Substitutions in a minibinder against UPF0250 protein CMK43_07950

The target is UPF0250 protein CMK43_07950 from Cellvibrionales.

Target sequence: MRETPPLLEFPCSYPIKILGEKNPDLREQIVSVIKKHSSTFDDQLTKIRQSRKGRWQSITIVLHATGEHQIKAIYDDLSHNPLVRMVL

Starting binder sequence: GNRTLIPIILYNLFRSLKKLAEKLERQGNPSAKELREIRKDLREFDKSKPDPSELRHVIRELRRVAKKTPHEEVREVLEEAIEVLEEYV

Predicted complex (target, then binder):
Amino acid sequence: MRETPPLLEFPCSYPIKILGEKNPDLREQIVSVIKKHSSTFDDQLTKIRQSRKGRWQSITIVLHATGEHQIKAIYDDLSHNPLVRMVL
Amino acid sequence: GNRTLIPIILYNLFRSLKKLAEKLERQGNPSAKELREIRKDLREFDKSKPDPSELRHVIRELRRVAKKTPHEEVREVLEEAIEVLEEYV
Repeated sequence: MRETPPLLEFPCSYPIKILGEKNPDLREQIVSVIKKHSSTFDDQLTKIRQSRKGRWQSITIVLHATGEHQIKAIYDDLSHNPLVRMVL
Repeated sequence: GNRTLIPIILYNLFRSLKKLAEKLERQGNPSAKELREIRKDLREFDKSKPDPSELRHVIRELRRVAKKTPHEEVREVLEEAIEVLEEYV
């Protein structure tokens, strides 16, 4: 797997999974980032799962992705959040 | 189905492991090297075909690092990543 993104045709449905610390503010912080970069984001598709040990949250959003720059900007913004440990 | 998402997930993991390894390196944490080795394996995978065997290989490598690392914080993050990845196999 090279460092370039996969070859995608835009627009497309693009799931993003965020692994973060269990914190009641995390979902809203993630949603705020997504809405900053997407006018068509449907938060009703967002799913939250707790880890088996309960220390982490897995938050899945579905982005209506319109381009590589949009996806990269979202990942960069999420990476600056101290509650976010990985974005998949 | 879910197999069409595997290349996207592997790409996201590849990028996320870079950021995690950079954070660990700044902390002087030797697990950074192990994560960079997993990224080298990921670099060789065929991105054009969804392949659950590639995802299972990555999960196994992440488990190996999580089991070996003396650092609980690294182990916990890798175990959570494994949990997410297992949804797709």

All structures and binding effects described here are computed, not measured.

The first variant, L5M+Y11F+V89A, is neither favored nor disfavored by the calculation. In the binder's first helix, M5 rests against target P15 as leucine did, while F11 gives up the tyrosine's contact with target P5 and P6. Binder position 89, in a loop, has no lasting contact either way. The starting design remains the template for further substitutions.

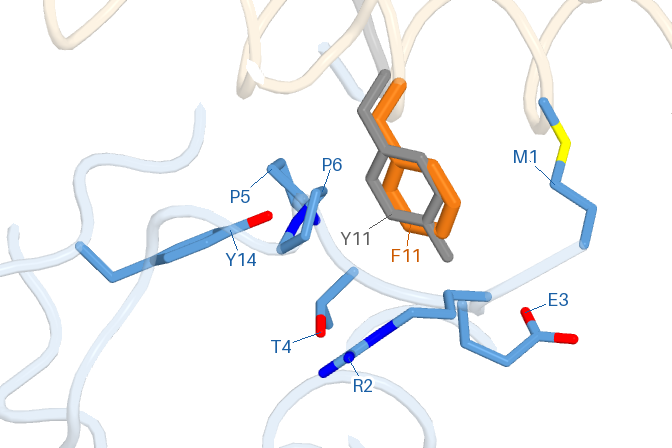
Y11F near target M1 through P6 and Y14, with the old side chain gray, the new one orange and target residues blue. Here and below, any dashes link polar atoms that lie close in one sampled model; the discussion ignores those that don't recur across predictions.

R15H+L20K+E83N is strongly disfavored, and the calculation cannot place the binder reliably. In the template, binder R15 forms a salt bridge with target D76, L20 grazes target M86, and E83 has no stable partner. A shorter, mostly neutral histidine would struggle to keep that bridge, but the three effects cannot be separated.

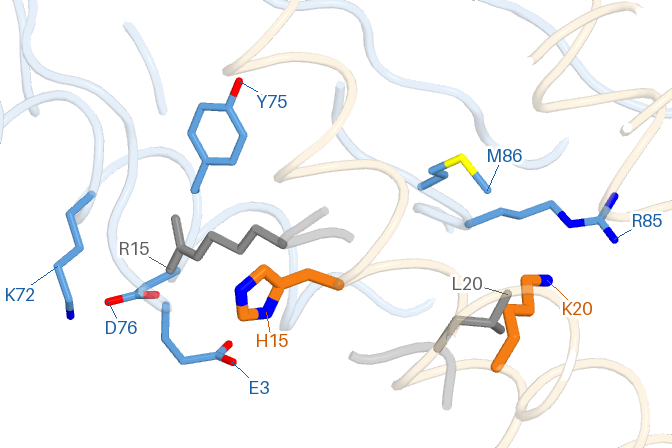
R15H and L20K, with target E3, K72, Y75, D76, R85 and M86.

E72K leaves the prediction essentially unchanged. The glutamate, in the binder's fourth helix, pairs with target R55, whereas the lysine finds no regular partner. That salt bridge appears dispensable in this arrangement, and the template stays as it is.

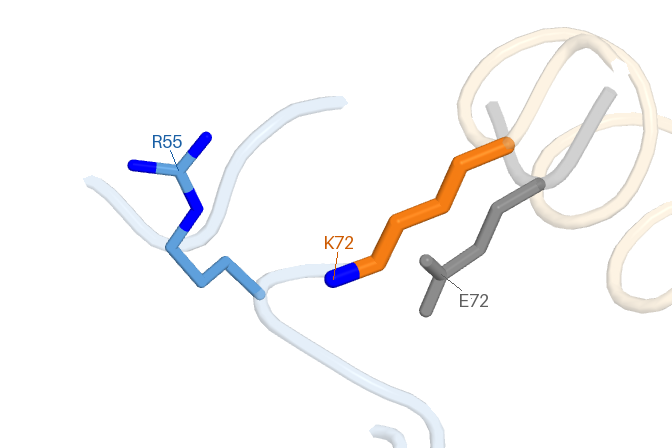
E72K beside target R55.

The calculation favors F14H+S16I+V77A, which becomes the template. Binder S16 lay against target M86 and hydrogen-bonded to the backbone of target V87. Isoleucine trades that bond for nonpolar contact with target M86 and L88, a plausible match for this hydrophobic strand. The smaller A77 keeps target M86 but leaves W56 and R85, and binder H14 keeps target M1 but leaves E3.

The binder also shifts. Its Y11 gains a hydrogen bond to the backbone of target E3 and its E80 a salt bridge with target K17, while its N12 and L13 draw back from target L88. The gain belongs to the set, since no substitution is tested alone.

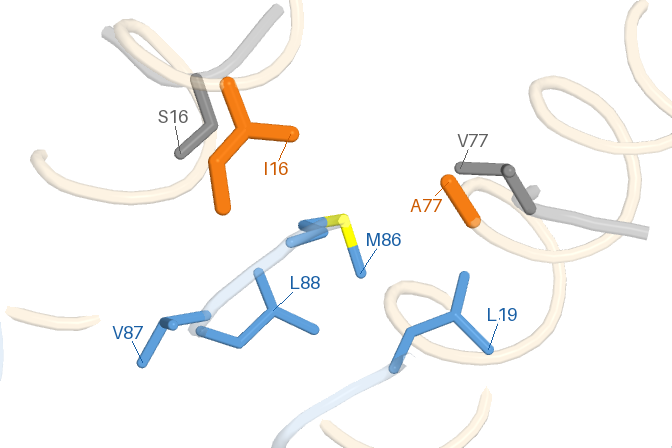
S16I and V77A with target L19, M86, V87 and L88, the old binder laid onto the new pose.

I8L is strongly disfavored. Isoleucine in the first helix touches target P5 and L8, while leucine keeps target L8, leaves P5 and reaches Y14 and I71. Binder Y11 meanwhile loses target M1 and its bond to the E3 backbone. Moving a side-chain branch by one carbon may be enough to loosen the hold on the target's N-terminal segment.

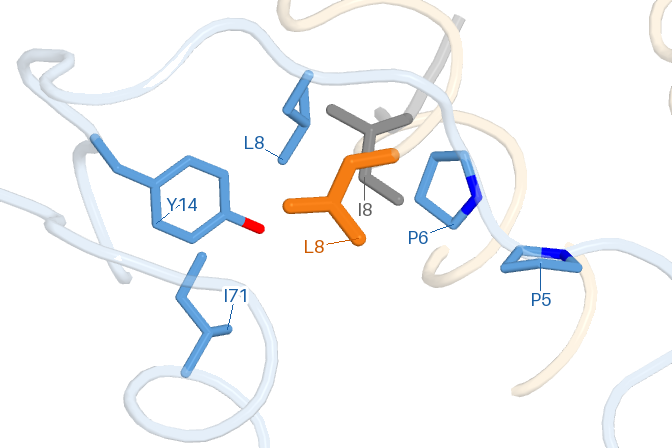
I8L among target P5, P6, L8, Y14 and I71.

R15W also comes out strongly disfavored. Binder R15 has no persistent contact in the current template, and tryptophan adds one with target P5. The binder moves, however, and its P7, I8 and Y11 lose target P6, P5 and M1, respectively, as other contacts form. The bulky ring seems to compete with its neighbors for the same segment.

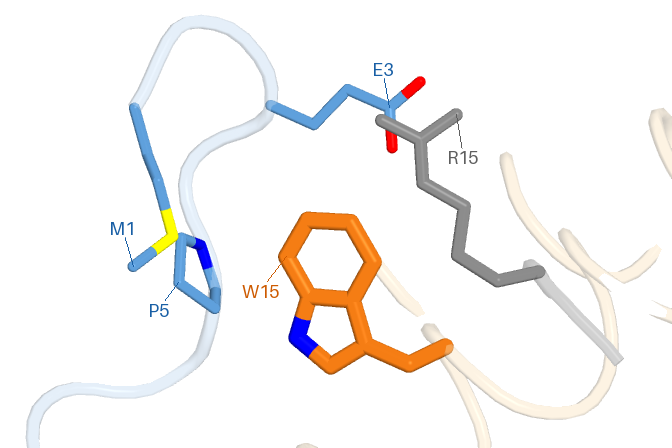
R15W with target M1, E3 and P5.

Next, E80D is disfavored by the calculation. In the fourth helix, glutamate forms salt bridges with target K17 and R49 and a hydrogen bond with S58. Aspartate, one carbon shorter, keeps the bonds to R49 and S58 and still touches K17, but no longer pairs with its charge. Reduced reach probably explains the cost in this template.

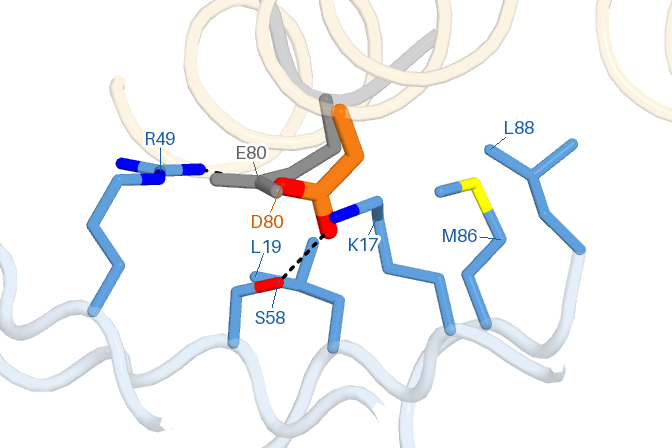
E80D with target K17, L19, R49, S58, M86 and L88.

L10M+E80Y+V84Y is heavily disfavored, with no dependable binding arrangement. Binder L10 only skimmed target M1, but E80 paired with target K17 and R49, and V84 sat against target K17 and L88. Two tyrosines remove a negative charge and may crowd these strands, though neither is tested separately.

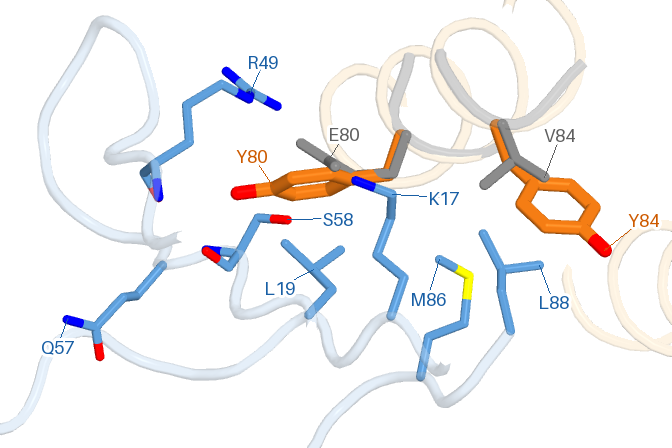
E80Y and V84Y near target K17, R49, S58 and L88, the variant laid onto the earlier design's pose.

I8R is favored and is carried forward as the template. Arginine keeps the isoleucine's contacts with target P5 and L8 and adds Y14. It also hydrogen-bonds to the backbone of target P6 and forms a salt bridge with target E68. Its long aliphatic stem can stand in for a hydrophobic residue while its charged tip reaches polar partners. Unlike leucine, it reaches target Y14 without giving up P5, which may help explain their opposite outcomes.

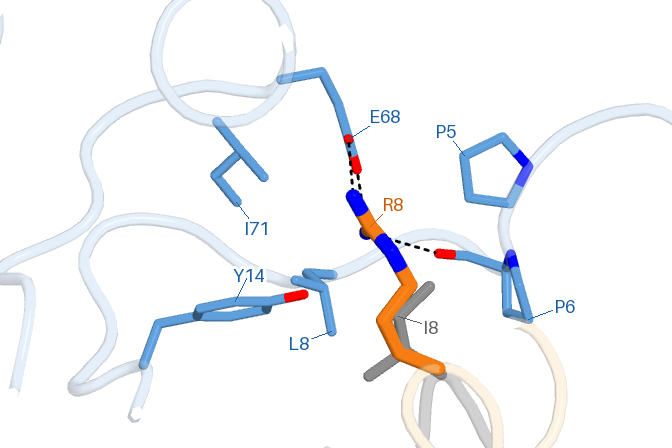
I8R with target P5, P6, L8, Y14, E68 and I71.

With L13I+R75E+E80D, the calculation favors the variant, making it the new template. Binder R75 sat near the like charge of target K53, whereas E75 forms a salt bridge with target R52. Binder I13 brushes target L88 just as leucine did. D80 again lacks the bridge to target K17 but keeps R49 and S58 and adds M86, and binder E76 gains bonds to target R49.

Because E80D alone was disfavored earlier, the charge reversal beside a basic target loop is the likeliest source of the gain. That remains an inference, as R75E is not isolated and the template now contains R8.

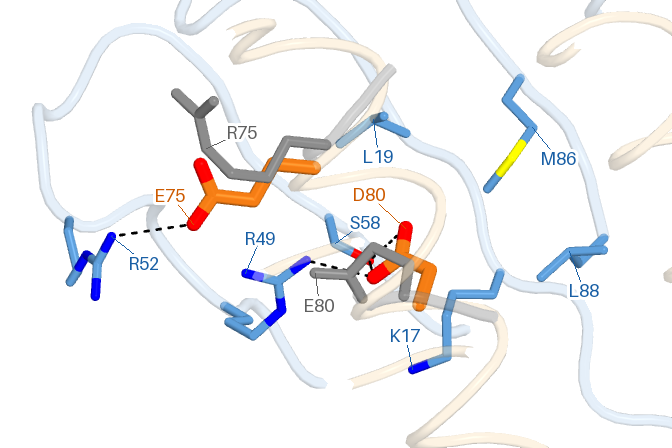
E80D and R75E with target K17, R49, R52, S58 and M86.

R43N+E73D+E83D is strongly disfavored, and the modelled complex becomes uncertain. In the template, R43 of the second helix touches target M1. In the fourth helix, E73 lies against target W56 and R85, and E83 bridges to target K17 and R49. Each replacement is shorter, so lost reach could matter even where charge is preserved.

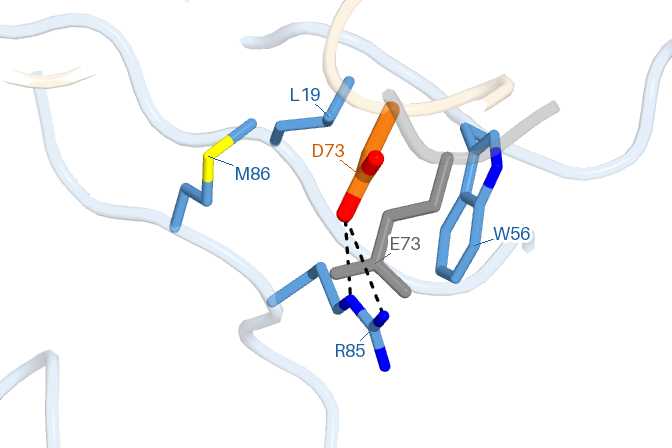
E73D with target L19, W56, R85 and M86.

The calculation disfavors P7I+I13V+E72D. Binder I7 still meets target P6, and V13 remains at the edge of target L88. The clearer change is at binder position 72, where glutamate by now lies along target K53, R55 and W56 and pairs with R55, while aspartate only skims W56. Position 72 may matter more than in the starting arrangement, although binder R8 also loses target Y14 and D46 loses its bond to the target R2 backbone.

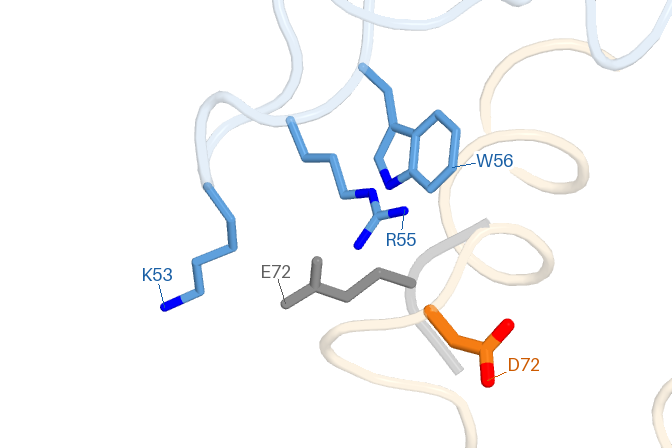
E72D with target K53, R55 and W56.

E72N+E75W+E76Y is disfavored by a wide margin. Three acids leave the fourth helix, taking with them salt bridges to target R55, R52 and R49. Binder N72 hardly reaches target W56, and W75 finds no lasting partner. Y76 lies against target L19, G54 and W56 and hydrogen-bonds to S51, but this apparently cannot replace charge pairing on so basic a surface.

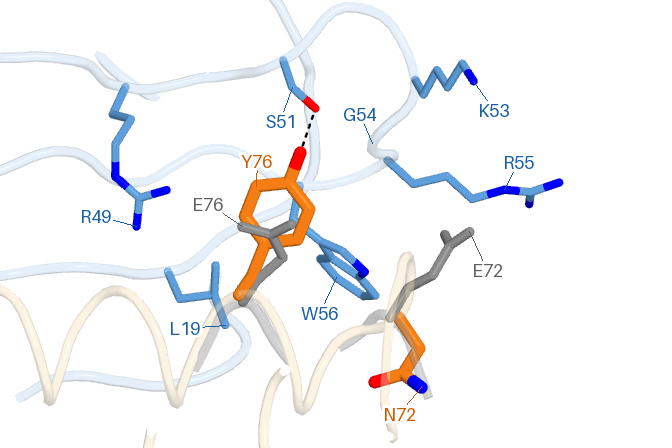
E76Y and E72N with target L19, R49, S51, K53, R55 and W56.

For P7K+Y11F+L42F, the result is strongly disfavored. Binder K7 keeps the contact with target P6. F11 lies along target R2 through P6 but lacks the tyrosine's hydroxyl and its bond to the E3 backbone. F42 loses the leucine's faint contact with target M1, and binder R43 and D46 lose M1 too. A weaker hold on the target's N-terminus is a plausible cause. Y11F was part of a neutral variant before that hydrogen bond appeared, so any cost it carries may depend on the template.

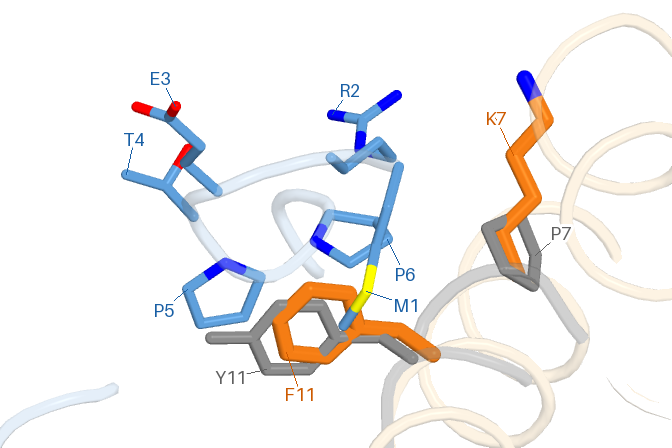
Y11F and P7K along target M1 through P6.

H14Y+D46I+E72D is disfavored. Binder Y14 and I46 both keep contact with target M1, but isoleucine cannot make the aspartate's salt bridge or its hydrogen bond to target R2. Binder D72 pairs with target K53 and leaves R55 and W56. Either loss could contribute.

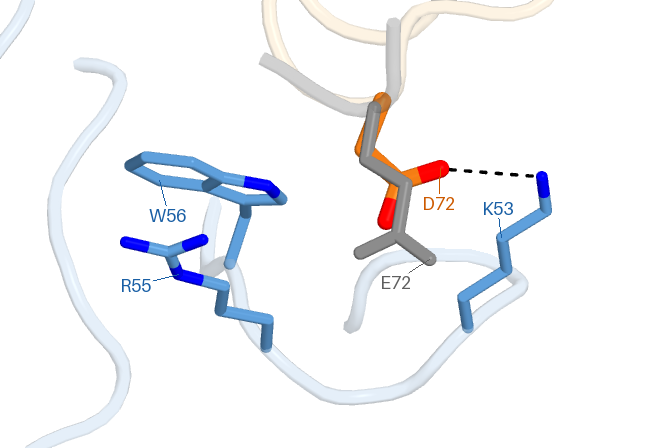
E72D beside target K53, R55 and W56.

The calculation strongly disfavors R8H+E76I+A77L. Binder H8 stays with target L8 and hydrogen-bonds to Y14, but loses P5, the P6 backbone and the E68 salt bridge. Binder I76 touches a broad stretch of target strand and loop yet gives up the bonds to R49, while L77 meets target M86 as alanine did. Binder R43 and D46 also leave target M1. Wider nonpolar contact does not seem to compensate for these losses.

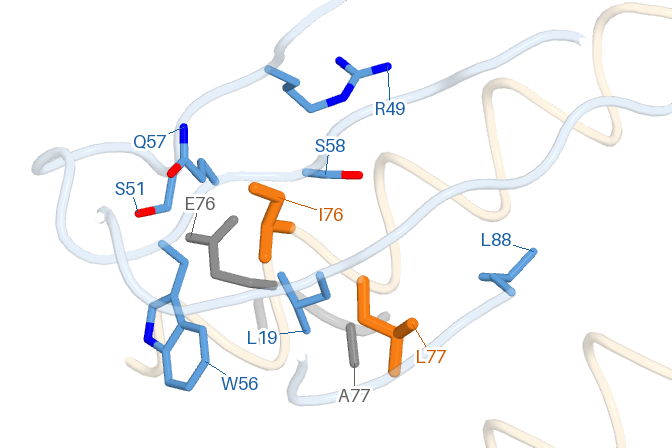
E76I and A77L with target L19, R49, S51, W56, S58 and L88.

L10E+E73K+E83M is strongly disfavored and yields no trustworthy placement. Methionine cannot keep binder E83's salt bridges with target K17 and R49, and K73 puts a positive charge where glutamate lay against target R85. E10 adds a charge where leucine grazed target M1. Any of these could contribute.

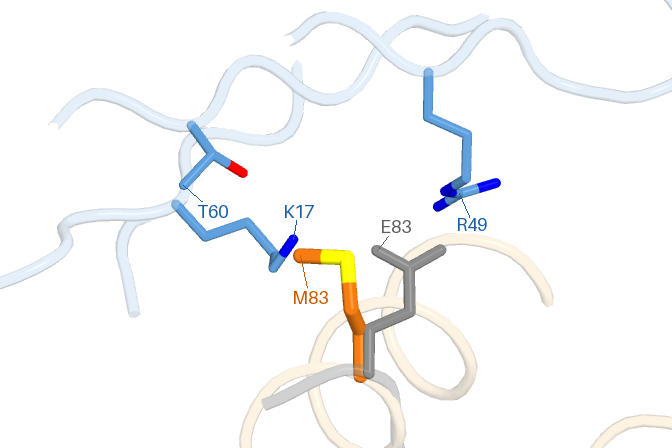
E83M with target K17, R49 and T60, the variant laid onto the earlier design's pose.

N12V+E72I+E76Q is likewise heavily disfavored, and the binder's position is again uncertain. Valine cannot reproduce the asparagine's hydrogen bond to target Y14, and neither isoleucine nor glutamine can form the salt bridges to target R55 and R49. Losing polar partners on two helices at once may be the cause.

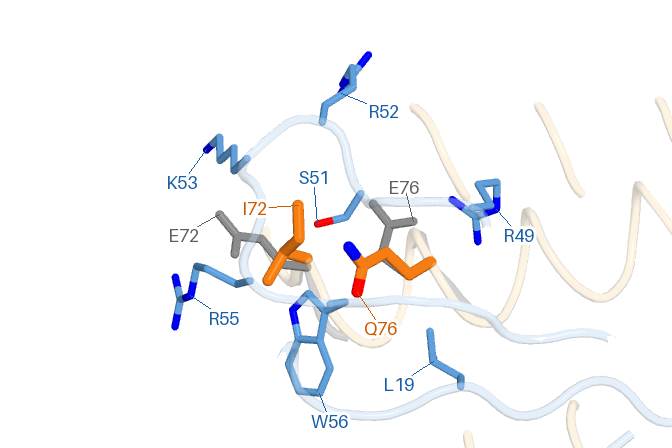
E76Q and E72I near target R49, R52, K53, R55 and W56, the variant laid onto the earlier design's pose.

The best design is therefore the template carrying I8R+L13I+F14H+S16I+R75E+V77A+E80D. The calculation strongly favors it over the starting binder and predicts its interface with confidence.

Final binder sequence: GNRTLIPRILYNIHRILKKLAEKLERQGNPSAKELREIRKDLREFDKSKPDPSELRHVIRELRRVAKKTPHEEVEEALEDAIEVLEEYV

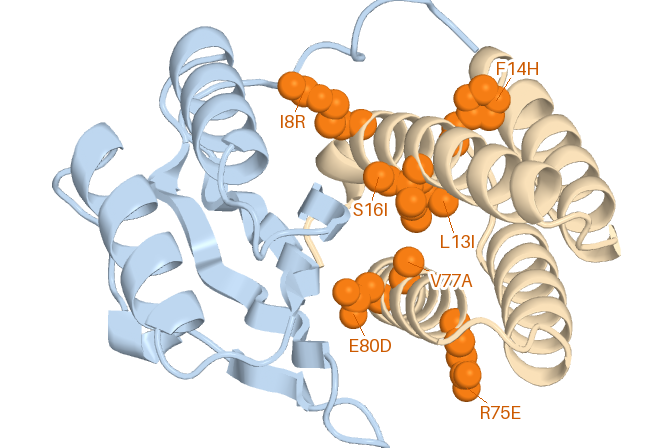
The whole final complex, with the target pale blue, the binder pale orange and side chains that differ from the start as orange spheres.

The predictions favor a binder that holds the target's N-terminal segment with its first two helices. Arginine at binder position 8 has the clearest support, combining contact with target P5, L8 and Y14 with bonds to P6 and E68. Around it, the favored design has tyrosine at 11 for the target E3 backbone, asparagine at 12 for target Y14, and H14, R43 and D46 against target M1, with D46 also pairing with target R2. Leucine at binder position 8 and tryptophan at 15 are each strongly disfavored on their own.

Against target M86 and L88, the predictions favor modest nonpolar side chains, with isoleucine at binder position 16, introduced together with alanine at 77. Along the fourth helix they favor acids: binder E72, E73, E75, E76, D80 and E83 face a basic surface made of target K17, R49, R52, K53, R55 and R85. Evidence for these positions comes mostly from combined substitutions, and the preferred length at 80 is unsettled. Overall, the predictions argue against stripping charge from this helix, shortening its glutamates indiscriminately, or exchanging its salt bridges for bulky hydrophobic contact.